# Mutating a nanobody against phosphatidylserine decarboxylase

The starting design is a 112-residue nanobody modeled against phosphatidylserine decarboxylase from Pseudobutyrivibrio. All structures and effects on binding described here are computed, and none has been tested experimentally.

Target sequence: MSTLDFLYETKLGRIILRPLISKPISDFSGFLLDSKISKALIRPFAKNNNINLDDYILDDIGSFNDFFCRRIKPELRPVDLEENHLITPCDGLLKVILIKNGEVFPVKQSIFTIGDLLKDKELADSFEGGYCLVYRLCVNHYHRYSYFETGKKSQDVVIPGVYHTVRPIALEAGPVFVQNAREYTVIDTENFGKCVQMEVGAMLVGRIVNEEPMAKEVIRGSEKGHFEYGGSTIIVLVPPGRAVIDEQLLEASAKGEETPVVLGQQIGTTIS

Starting nanobody: EVQLVESGGGLVQAGGSLRLSCVASGITYHFIEMAWYRQPPGNERDWVATIKKRTIKYADSVKGRFTVSRDNAKNTLYLQMNSLEPEDTATYYCWDITRKIWGQGTLVTVSS

This is the structural model for those sequences.
């Protein structure tokens, strides 16, 4: 009988387990990641995840959490400023999905509705025939993200939820994105119509930090926020008839493949 | 379980000063990234100031008159408002950026 089997499967083990999963131990772990001592984790983490430290501005890194939220040198993420270009809000792995009958199939065995995603049927209906752009951010990716387009953003909509893992087995078993905690804003854009930019938390941590919760004018490529340690997802919804997505991205997505992208990169254009 | 409670609002004459407090209640709480917003009567909530680990930023309309500070021992965020004008009349809110928690608000009325 393993130590874990004993702790979970017996009455005596469950009594012992209670203090081990206590709040003080969890808080102590969080405290350690914010401590100066946690800087020792930075180099092993970067090595194990193939993160090139020379790409980043590390002058004021005082903890592991500071490193996780690090800023990239701006010359390494030039933002495409052409008004008719649709750009990427983040580094990640992109899948482009056509919205049909209010539904999206991120993988063959899984489906979710835009209505369930937004908890706003009228807004969801406006995306019929448009695109759902799904950006998956892995632990090695840059975790700061920008507004994908210029426009008037709405007040943030915060949808509470759980933190299911986003491992492939969980995505195949159920509609994780509509169950997980998420936040979105509606951006009334100059070039692509009324769009949504959404951040989705994942696994135990995937905390979303958006600095501008109220309605305001925003500028494409300006920083919107970041994720704290953990896997995460960004979803952009584009209404029908406003964008042409690069054919290579559509072809890869049709085969079930994700395409690596970087913040500020063009992925499509306006139609007119 | 964590709640933010603003206090220190009230009626003040133009040119006066007022200090608002935002206190976290509940278990141990450390402010990391916080903001002040205000909502003038009949208007939307406007950004006033943001305090982060190493930086403080202010809206242009309050720069030089308002000062944000914090006391970690008391889990309290402060907004010192000097040279108040009638246009500063609003309900003032504190906002925890990471936890997505608003306070209940405290009304400030600046009379001419």
């Amino acid at each position: 009988m393993s130590t874990l089997d004993f702790l979970y499967e017996t009455k005596l083990g469950r009594i012992i387990l209670r203090p081990l999963i206590s709040k003080p131990i969890s808080d102590f772990s969080g405290f350690l990641l914010d401590s100066k001592i946690s800087k020792a984790l930075i180099r092993p983490f970067a090595k194990n995840n193939n993160i090139n430290l020379d790409d980043y501005i590390l002058d004021d890194i005082g903890s592991f959490n500071d490193f996780f939220c690090r800023r990239i040198k701006p010359e390494l993420r030039p933002v495409d400023l052409e008004e008719n270009h649709l750009i990427t809000p983040c580094d990640g792995l992109l899948k482009v999905i056509l919205i049909k009958n209010g539904e999206v199939f991120p993988v063959k065995q899984s489906i979710f509705t835009i209505g369930d995603l937004l908890k706003d049927k009228e807004l969801a209906d406006s995306f019929e025939g448009g695109y759902c752009l799904v950006y998956r951010l892995c632990v090695n990716h840059y975790h700061r993200y920008s507004y994908f387009e210029t426009g008037k953003k709405s007040q943030d909509v915060v949808i509470p939820g759980v933190y299911h893992t986003v491992r492939p087995i969980a995505l195949e078993a159920g509609p994780v994105f509509v169950q997980n905690a998420r936040e979105y804003t509606v951006i009334d854009t100059e070039n692509f119509g009324k769009c949504v930019q959404m951040e989705v938390g994942a696994m135990l941590v995937g905390r979303i930090v958006n600095e501008e919760p109220m309605a305001k004018e925003v500028i494409r490529g300006s920083e919107k926020g970041h994720f704290e340690y953990g896997g995460s997802t960004i979803i952009v919804l584009v209404p029908p008839g406003r964008a042409v997505i690069d054919e290579q991205l559509l072809e890869a997505s049709a085969k079930g493949e994700e395409t690596p992208v970087v913040l500020g990169q063009q992925i499509g254009t306006t139609i007119s | 379980e964590v709640q933010l409670v603003e206090s220190g609002g009230g009626l003040v004459q133009a040119g006066g000063s007022l200090r608002l407090s935002c206190v976290a209640s509940g278990i141990t709480y450390h402010f990391i990234e916080m903001a002040w917003y205000r909502q003038p009567p009949g208007n939307e909530r406007d950004w006033v100031a943001t305090i982060k680990k190493r930086t403080i930023k202010y809206a242009d309309s309050v720069k030089g008159r308002f000062t944000v500070s914090r006391d970690n021992a008391k889990n309290t965020l402060y907004l010192q408002m000097n040279s108040l004008e009638p246009e500063d009349t609003a309900t003032y809110y504190c906002w925890d950026i990471t936890r997505k928690i608003w306070g209940q608000g405290t009304l400030v009325t600046v009379s001419s």

Numbering is sequential along each chain rather than by an antibody scheme. Residues belong to the nanobody unless labeled as the target's.

Framework residues Y37 and W102 lie against target P213 and M214, joined by R45 at the methionine and W95 of CDR3 at the proline. In CDR2, K52 and R54 form salt bridges with target E211 and D66, respectively. K100 of CDR3 pairs with target E183 and hydrogen-bonds to the backbone of target I208.

Each trial mutates the template, the best design so far, and is judged against it.

## Trial 1

I27Y changes a CDR1 residue without steady target contact, while R54V and K100M remove the charges paired with target D66 and E183. The combination is predicted to be very harmful, and no reliable pose emerges. Lost charge pairing is a plausible cause.

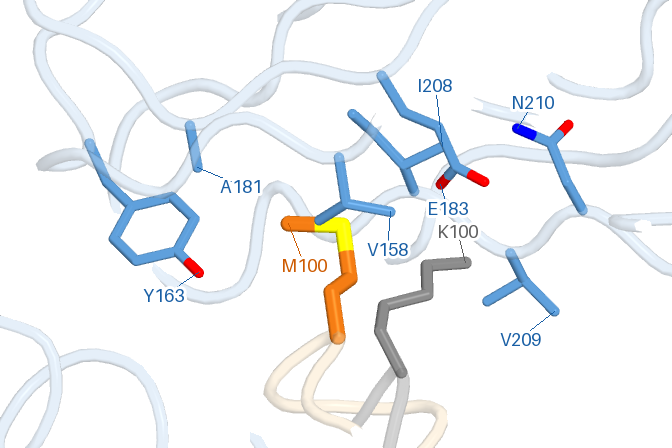
K100M near target E183 and I208, with the old side chain gray, the new one orange and target residues blue. Throughout, dashed lines are the polar contacts of just the one model drawn; the description keeps to bonds found in a majority of the models.

## Trial 2

E33D and I97L alter residues that graze target V209, and K53E reverses a charge without a steady partner. The set is predicted to be harmless but no improvement, so the template stays. L97 makes only glancing contact. D33 and E53 approach target E228 and D66, like-charge encounters that are apparently tolerated.

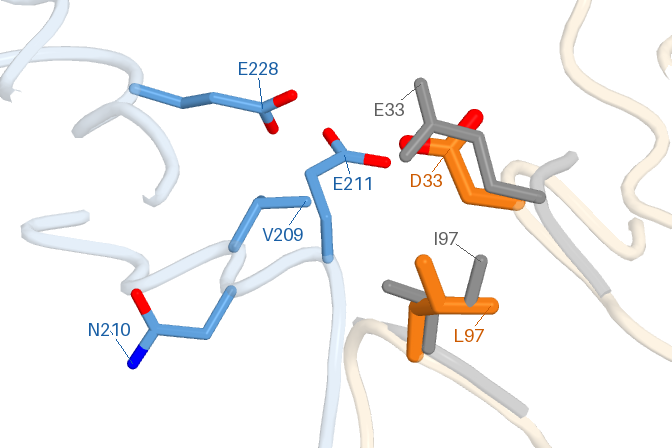
I97L and E33D near target V209, N210, E211 and E228.

## Trial 3

K53Q and R54W neutralize neighboring CDR2 residues, of which only R54 bridges to target D66. The prediction is harmful, with the binder's placement uncertain. Less positive charge may suit this acidic patch poorly, or tryptophan may be too bulky.

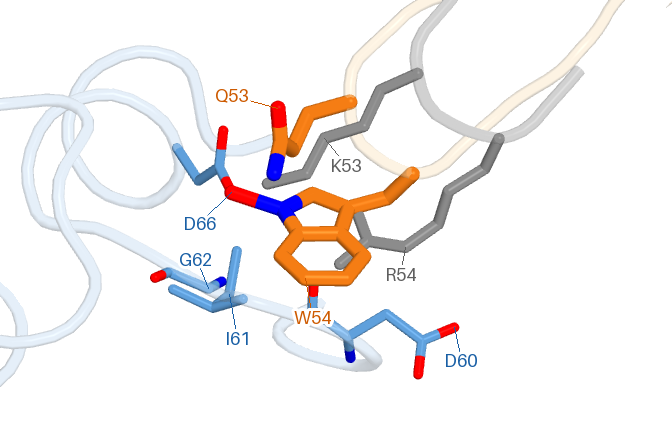
R54W and K53Q near target D60 and D66.

## Trial 4

I97V trims a residue brushing target V209 and N210, and K100R enlarges the partner of target E183. Together they are predicted to be harmful, leaving no dependable pose. Arginine keeps the charge but may not reproduce lysine's fit.

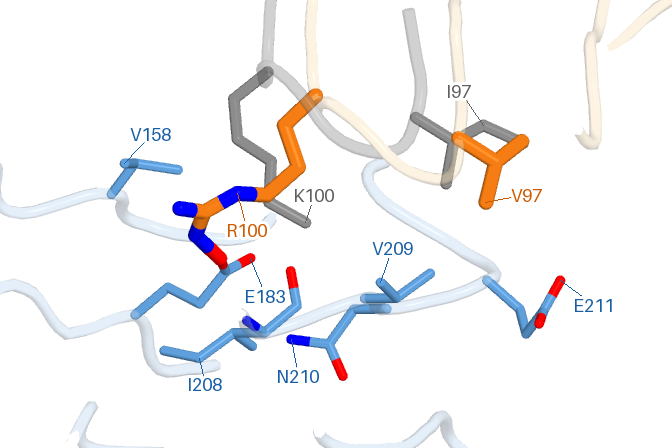
K100R and I97V near target E183, I208 and V209.

## Trial 5

T28G, F31L and I32Y in CDR1 accompany K53G, all at positions without steady target contact. This set is predicted to be harmful. The binder is not placed convincingly, which the old contacts do not explain; the glycines might loosen the loops.

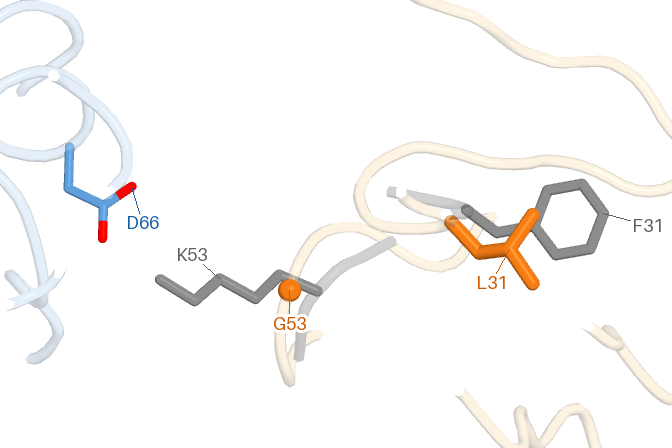
K53G and F31L, with target D66.

## Trial 6

K52R, R54K and K100V change the partners of target E211, D66 and E183, while I97T alters a marginal contact. A very harmful effect is predicted, with no settled pose. Disturbing these salt bridges together may be too much.

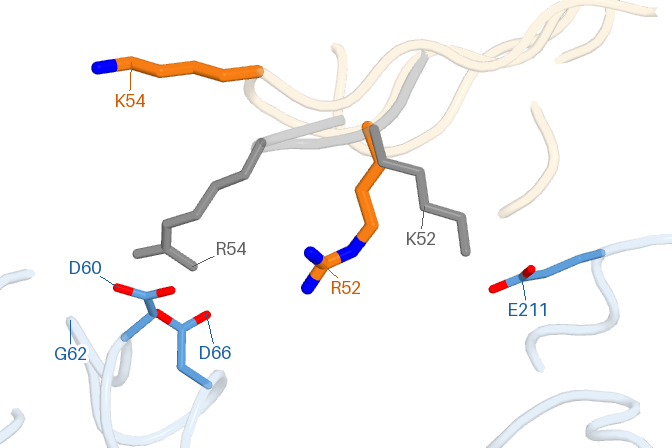
K52R and R54K near target D66 and E211, with the variant laid onto the template's pose.

## Trial 7

I27P and K53V replace residues without steady contacts; I97V and T98A shrink residues that skim target V209 and R207, respectively. The group is predicted to be very harmful and yields no trustworthy pose. Such light contacts explain little, though proline could distort CDR1.

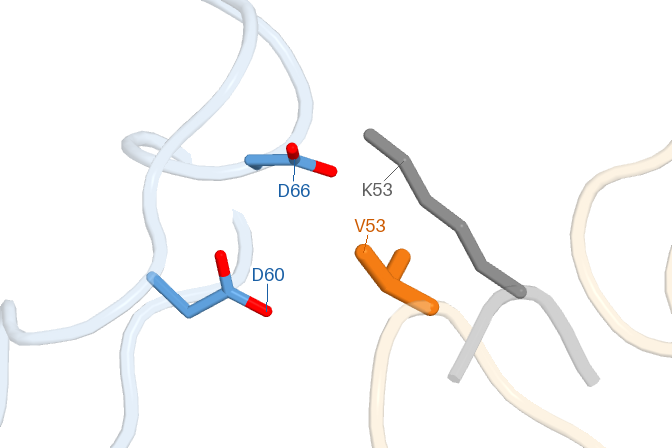
K53V near target D60 and D66.

## Trial 8

I27V, at a noncontacting position, joins K52R, W95L and K100Y, which change residues meeting target E211, P213 and E183, respectively. The predicted effect is very harmful, and the docking is unresolved. Losing both the tryptophan's broad face and the charge at position 100 may contribute.

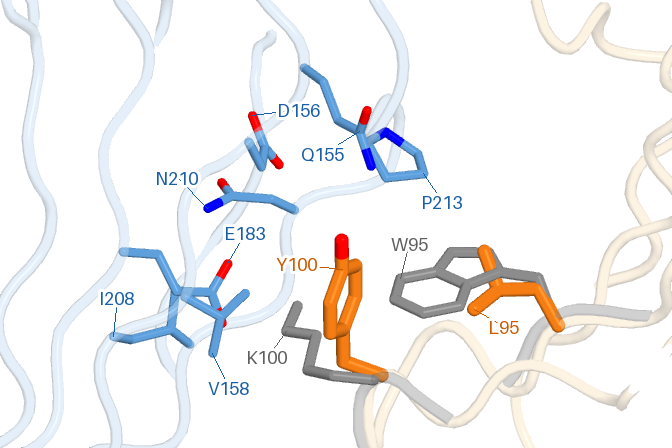
K100Y and W95L near target E183, I208 and P213, with the variant laid onto the template's pose.

## Trial 9

K52R and K100R put arginine in place of the lysines paired with target E211 and E183. The pair is predicted to be very harmful, with no credible pose. Since charge is conserved, side-chain shape probably matters at one or both sites.

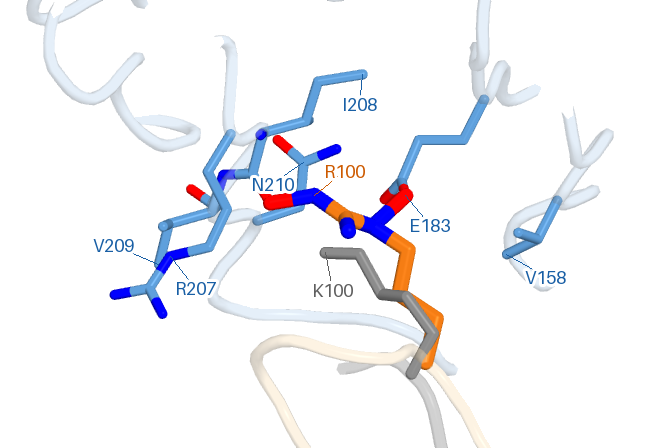
K100R near target E183, I208 and N210.

## Trial 10

R54W, I97Y and K100Y introduce aromatic rings at residues bridging to target D66, grazing target V209 and bridging to target E183, respectively. They are predicted to be very harmful. No clear binding mode remains, perhaps because bulk replaces complementary charge.

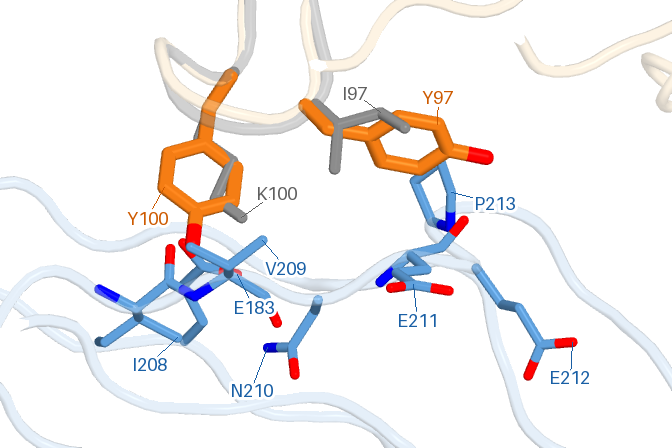
K100Y and I97Y near target E183, V209 and E211, with the variant laid onto the template's pose.

## Trial 11

F31M changes a CDR1 residue without steady contact, and E33L replaces an acid that just reaches target V209. The pair is predicted to be helpful and becomes the template. L33 rests against target V209, while M31 finds no steady partner. Leucine plausibly suits the nonpolar valine and removes a negative charge near target E228, although neither mutation is tested alone.

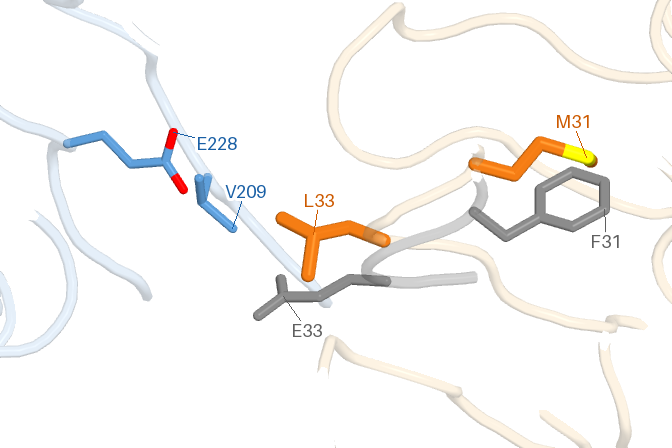
E33L and F31M near target V209 and E228.

## Trial 12

In the new template, Y29 lies against target F31, T98 against target R207, and K100 against target V158 as well as its earlier partners. Y29L, T98D and K100W change these, and I32K changes a noncontacting residue. The set is predicted to be very harmful, giving no reliable pose. Loss of K100's polar contacts is one candidate cause.

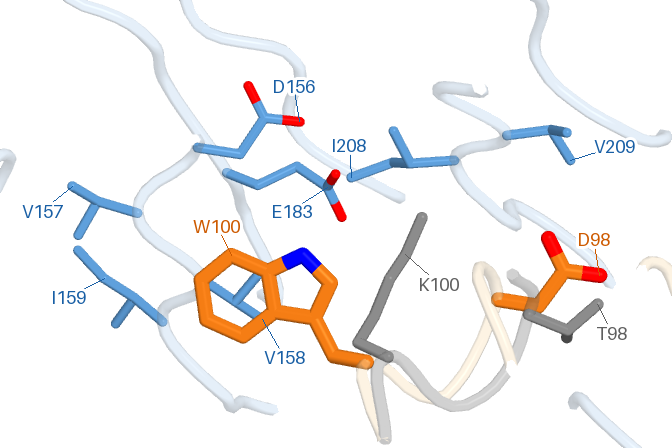
K100W and T98D near target V158, E183 and I208, with the variant laid onto the template's pose.

## Trial 13

T28F and H30R alter CDR1 residues lacking steady contacts. R54S shortens an arginine that now only brushes target D60, and T98R replaces the threonine against target R207. Predicted to be helpful, these mutations all enter the template.

F28 meets target F31, R30 grazes target D34, and S54 stays marginal, while K53 gains a hydrogen bond to the backbone of target D60. R98 bridges to target D34 and E228 and lies along target R207 and V209. These gains probably outweigh its closeness to the positive target R207. Evidently R54 is dispensable here.

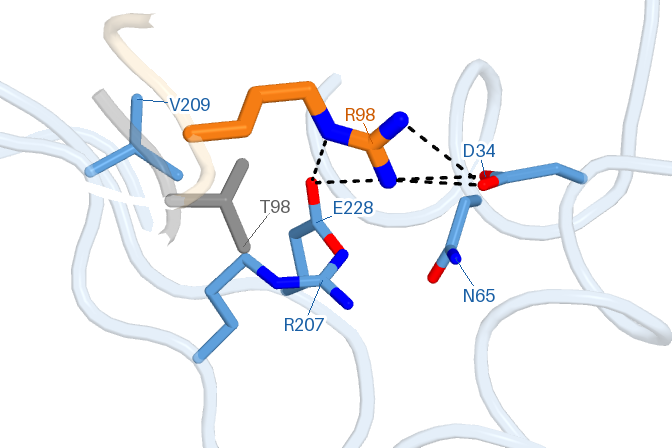
T98R near target D34, R207, V209 and E228.

## Trial 14

I32K replaces a residue skimming target D34, I97S one resting on target E211, and R99N one without steady contact. The combination is predicted to be helpful and is carried forward.

K32 forms salt bridges with target D34 and D66, a likely source of the gain. S97 touches the target only lightly, and N99 has no steady partner. F28 also reaches target D27, and R30 settles against target D34. I32K appeared in trial 12 too, showing how a combined result can conceal an individual mutation's effect.

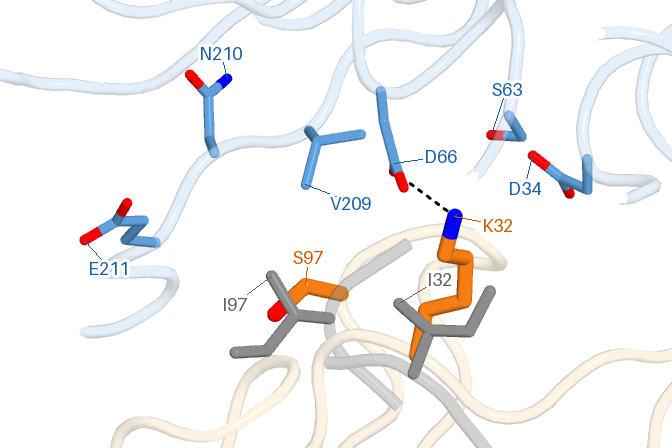
I97S and I32K near target D34, D66, V209 and E211.

## Trial 15

K32I removes the lysine bridging to target D34 and D66, while S97R enlarges a serine that brushes target I208 through N210. The exchange is predicted to be harmful.

I32 still touches target D34 but cannot pair with its charge. R97 lies along target V209 through E211 and hydrogen-bonds to the latter's backbone, and Y37 gains a hydrogen bond to target E212. These additions apparently fail to repay the lost salt bridges.

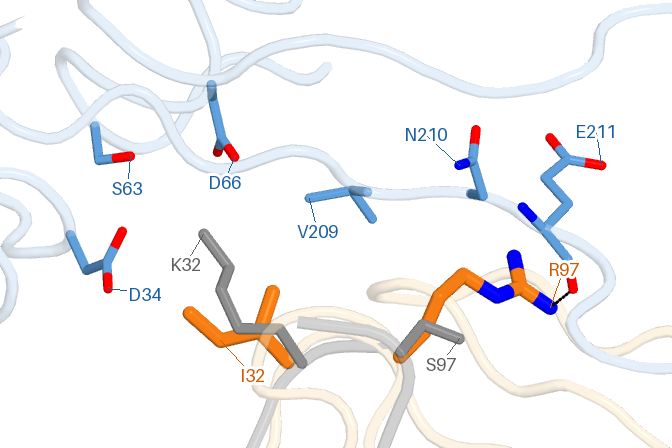
S97R and K32I near target D34, D66, V209 and E211.

## Trial 16

F28T removes the ring lying against target D27, F28 and F31, and W95V removes the one against target P213. This pair is predicted to be very harmful.

T28 retains only target F31, and V95 has no steady contact. R30 loses its packing, and W102 leaves target P213. The smaller side chains probably undermine both ends of the interface.

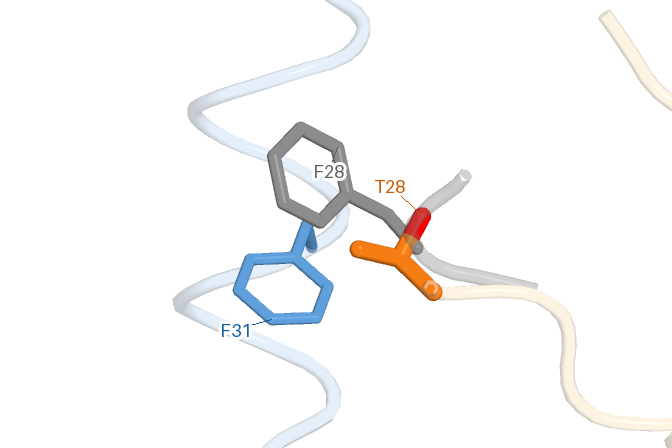
F28T near target F31, with the old binder laid onto the new pose.

## Trial 17

F28Y adds a hydroxyl to the ring against target D27, F28 and F31, while R30T shortens a residue touching target F31 and D34. The mutations are predicted to be harmless without improving matters, so the template stays.

Y28 preserves the ring's contacts, and T30 keeps target D34. L33 gains packing against target V209 and E211, while R45 leaves target M214 and R98 leaves target V209. Gains and losses seem to balance.

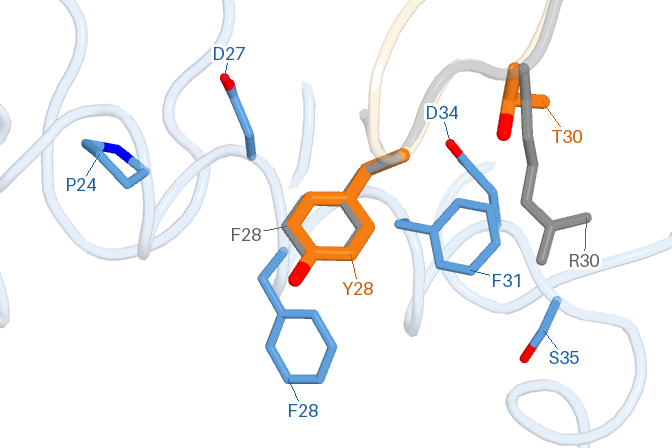
F28Y and R30T near target D27, F28, F31 and D34.

## What the target wants

The best design comes from trial 14 and also carries the mutations of trials 11 and 13. It is predicted to be far better than the start, with moderate confidence in its interface.

Final nanobody: EVQLVESGGGLVQAGGSLRLSCVASGIFYRMKLMAWYRQPPGNERDWVATIKKSTIKYADSVKGRFTVSRDNAKNTLYLQMNSLEPEDTATYYCWDSRNKIWGQGTLVTVSS

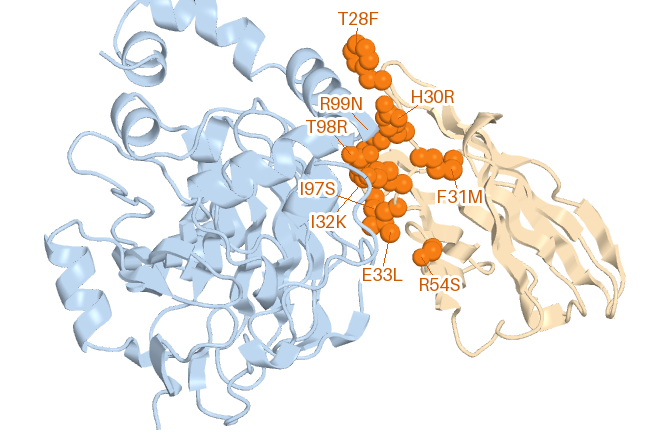
The final complex, with the target pale blue, the binder pale orange and side chains that differ from the start shown as orange spheres.

The predictions favor well-placed positive charges facing the target's acids: K32 at target D34 and D66, R98 at target D34 and E228, K52 at target E211, K53 at target D66 and the D60 backbone, and K100 at target E183 and the I208 backbone.

They also favor broad rings at both ends of the site. Phenylalanine or tyrosine at position 28 covers the target helix bearing F28 and F31, while W95, Y37 and W102 gather around target P213 and M214. Positions 30, 54 and 97 can accept small polar residues.

The changes to avoid are shrinking the rings at positions 28 and 95, removing the charge at 32, and replacing K52 or K100, even with arginine. Because every trial combines mutations, these preferences remain inferences about individual positions.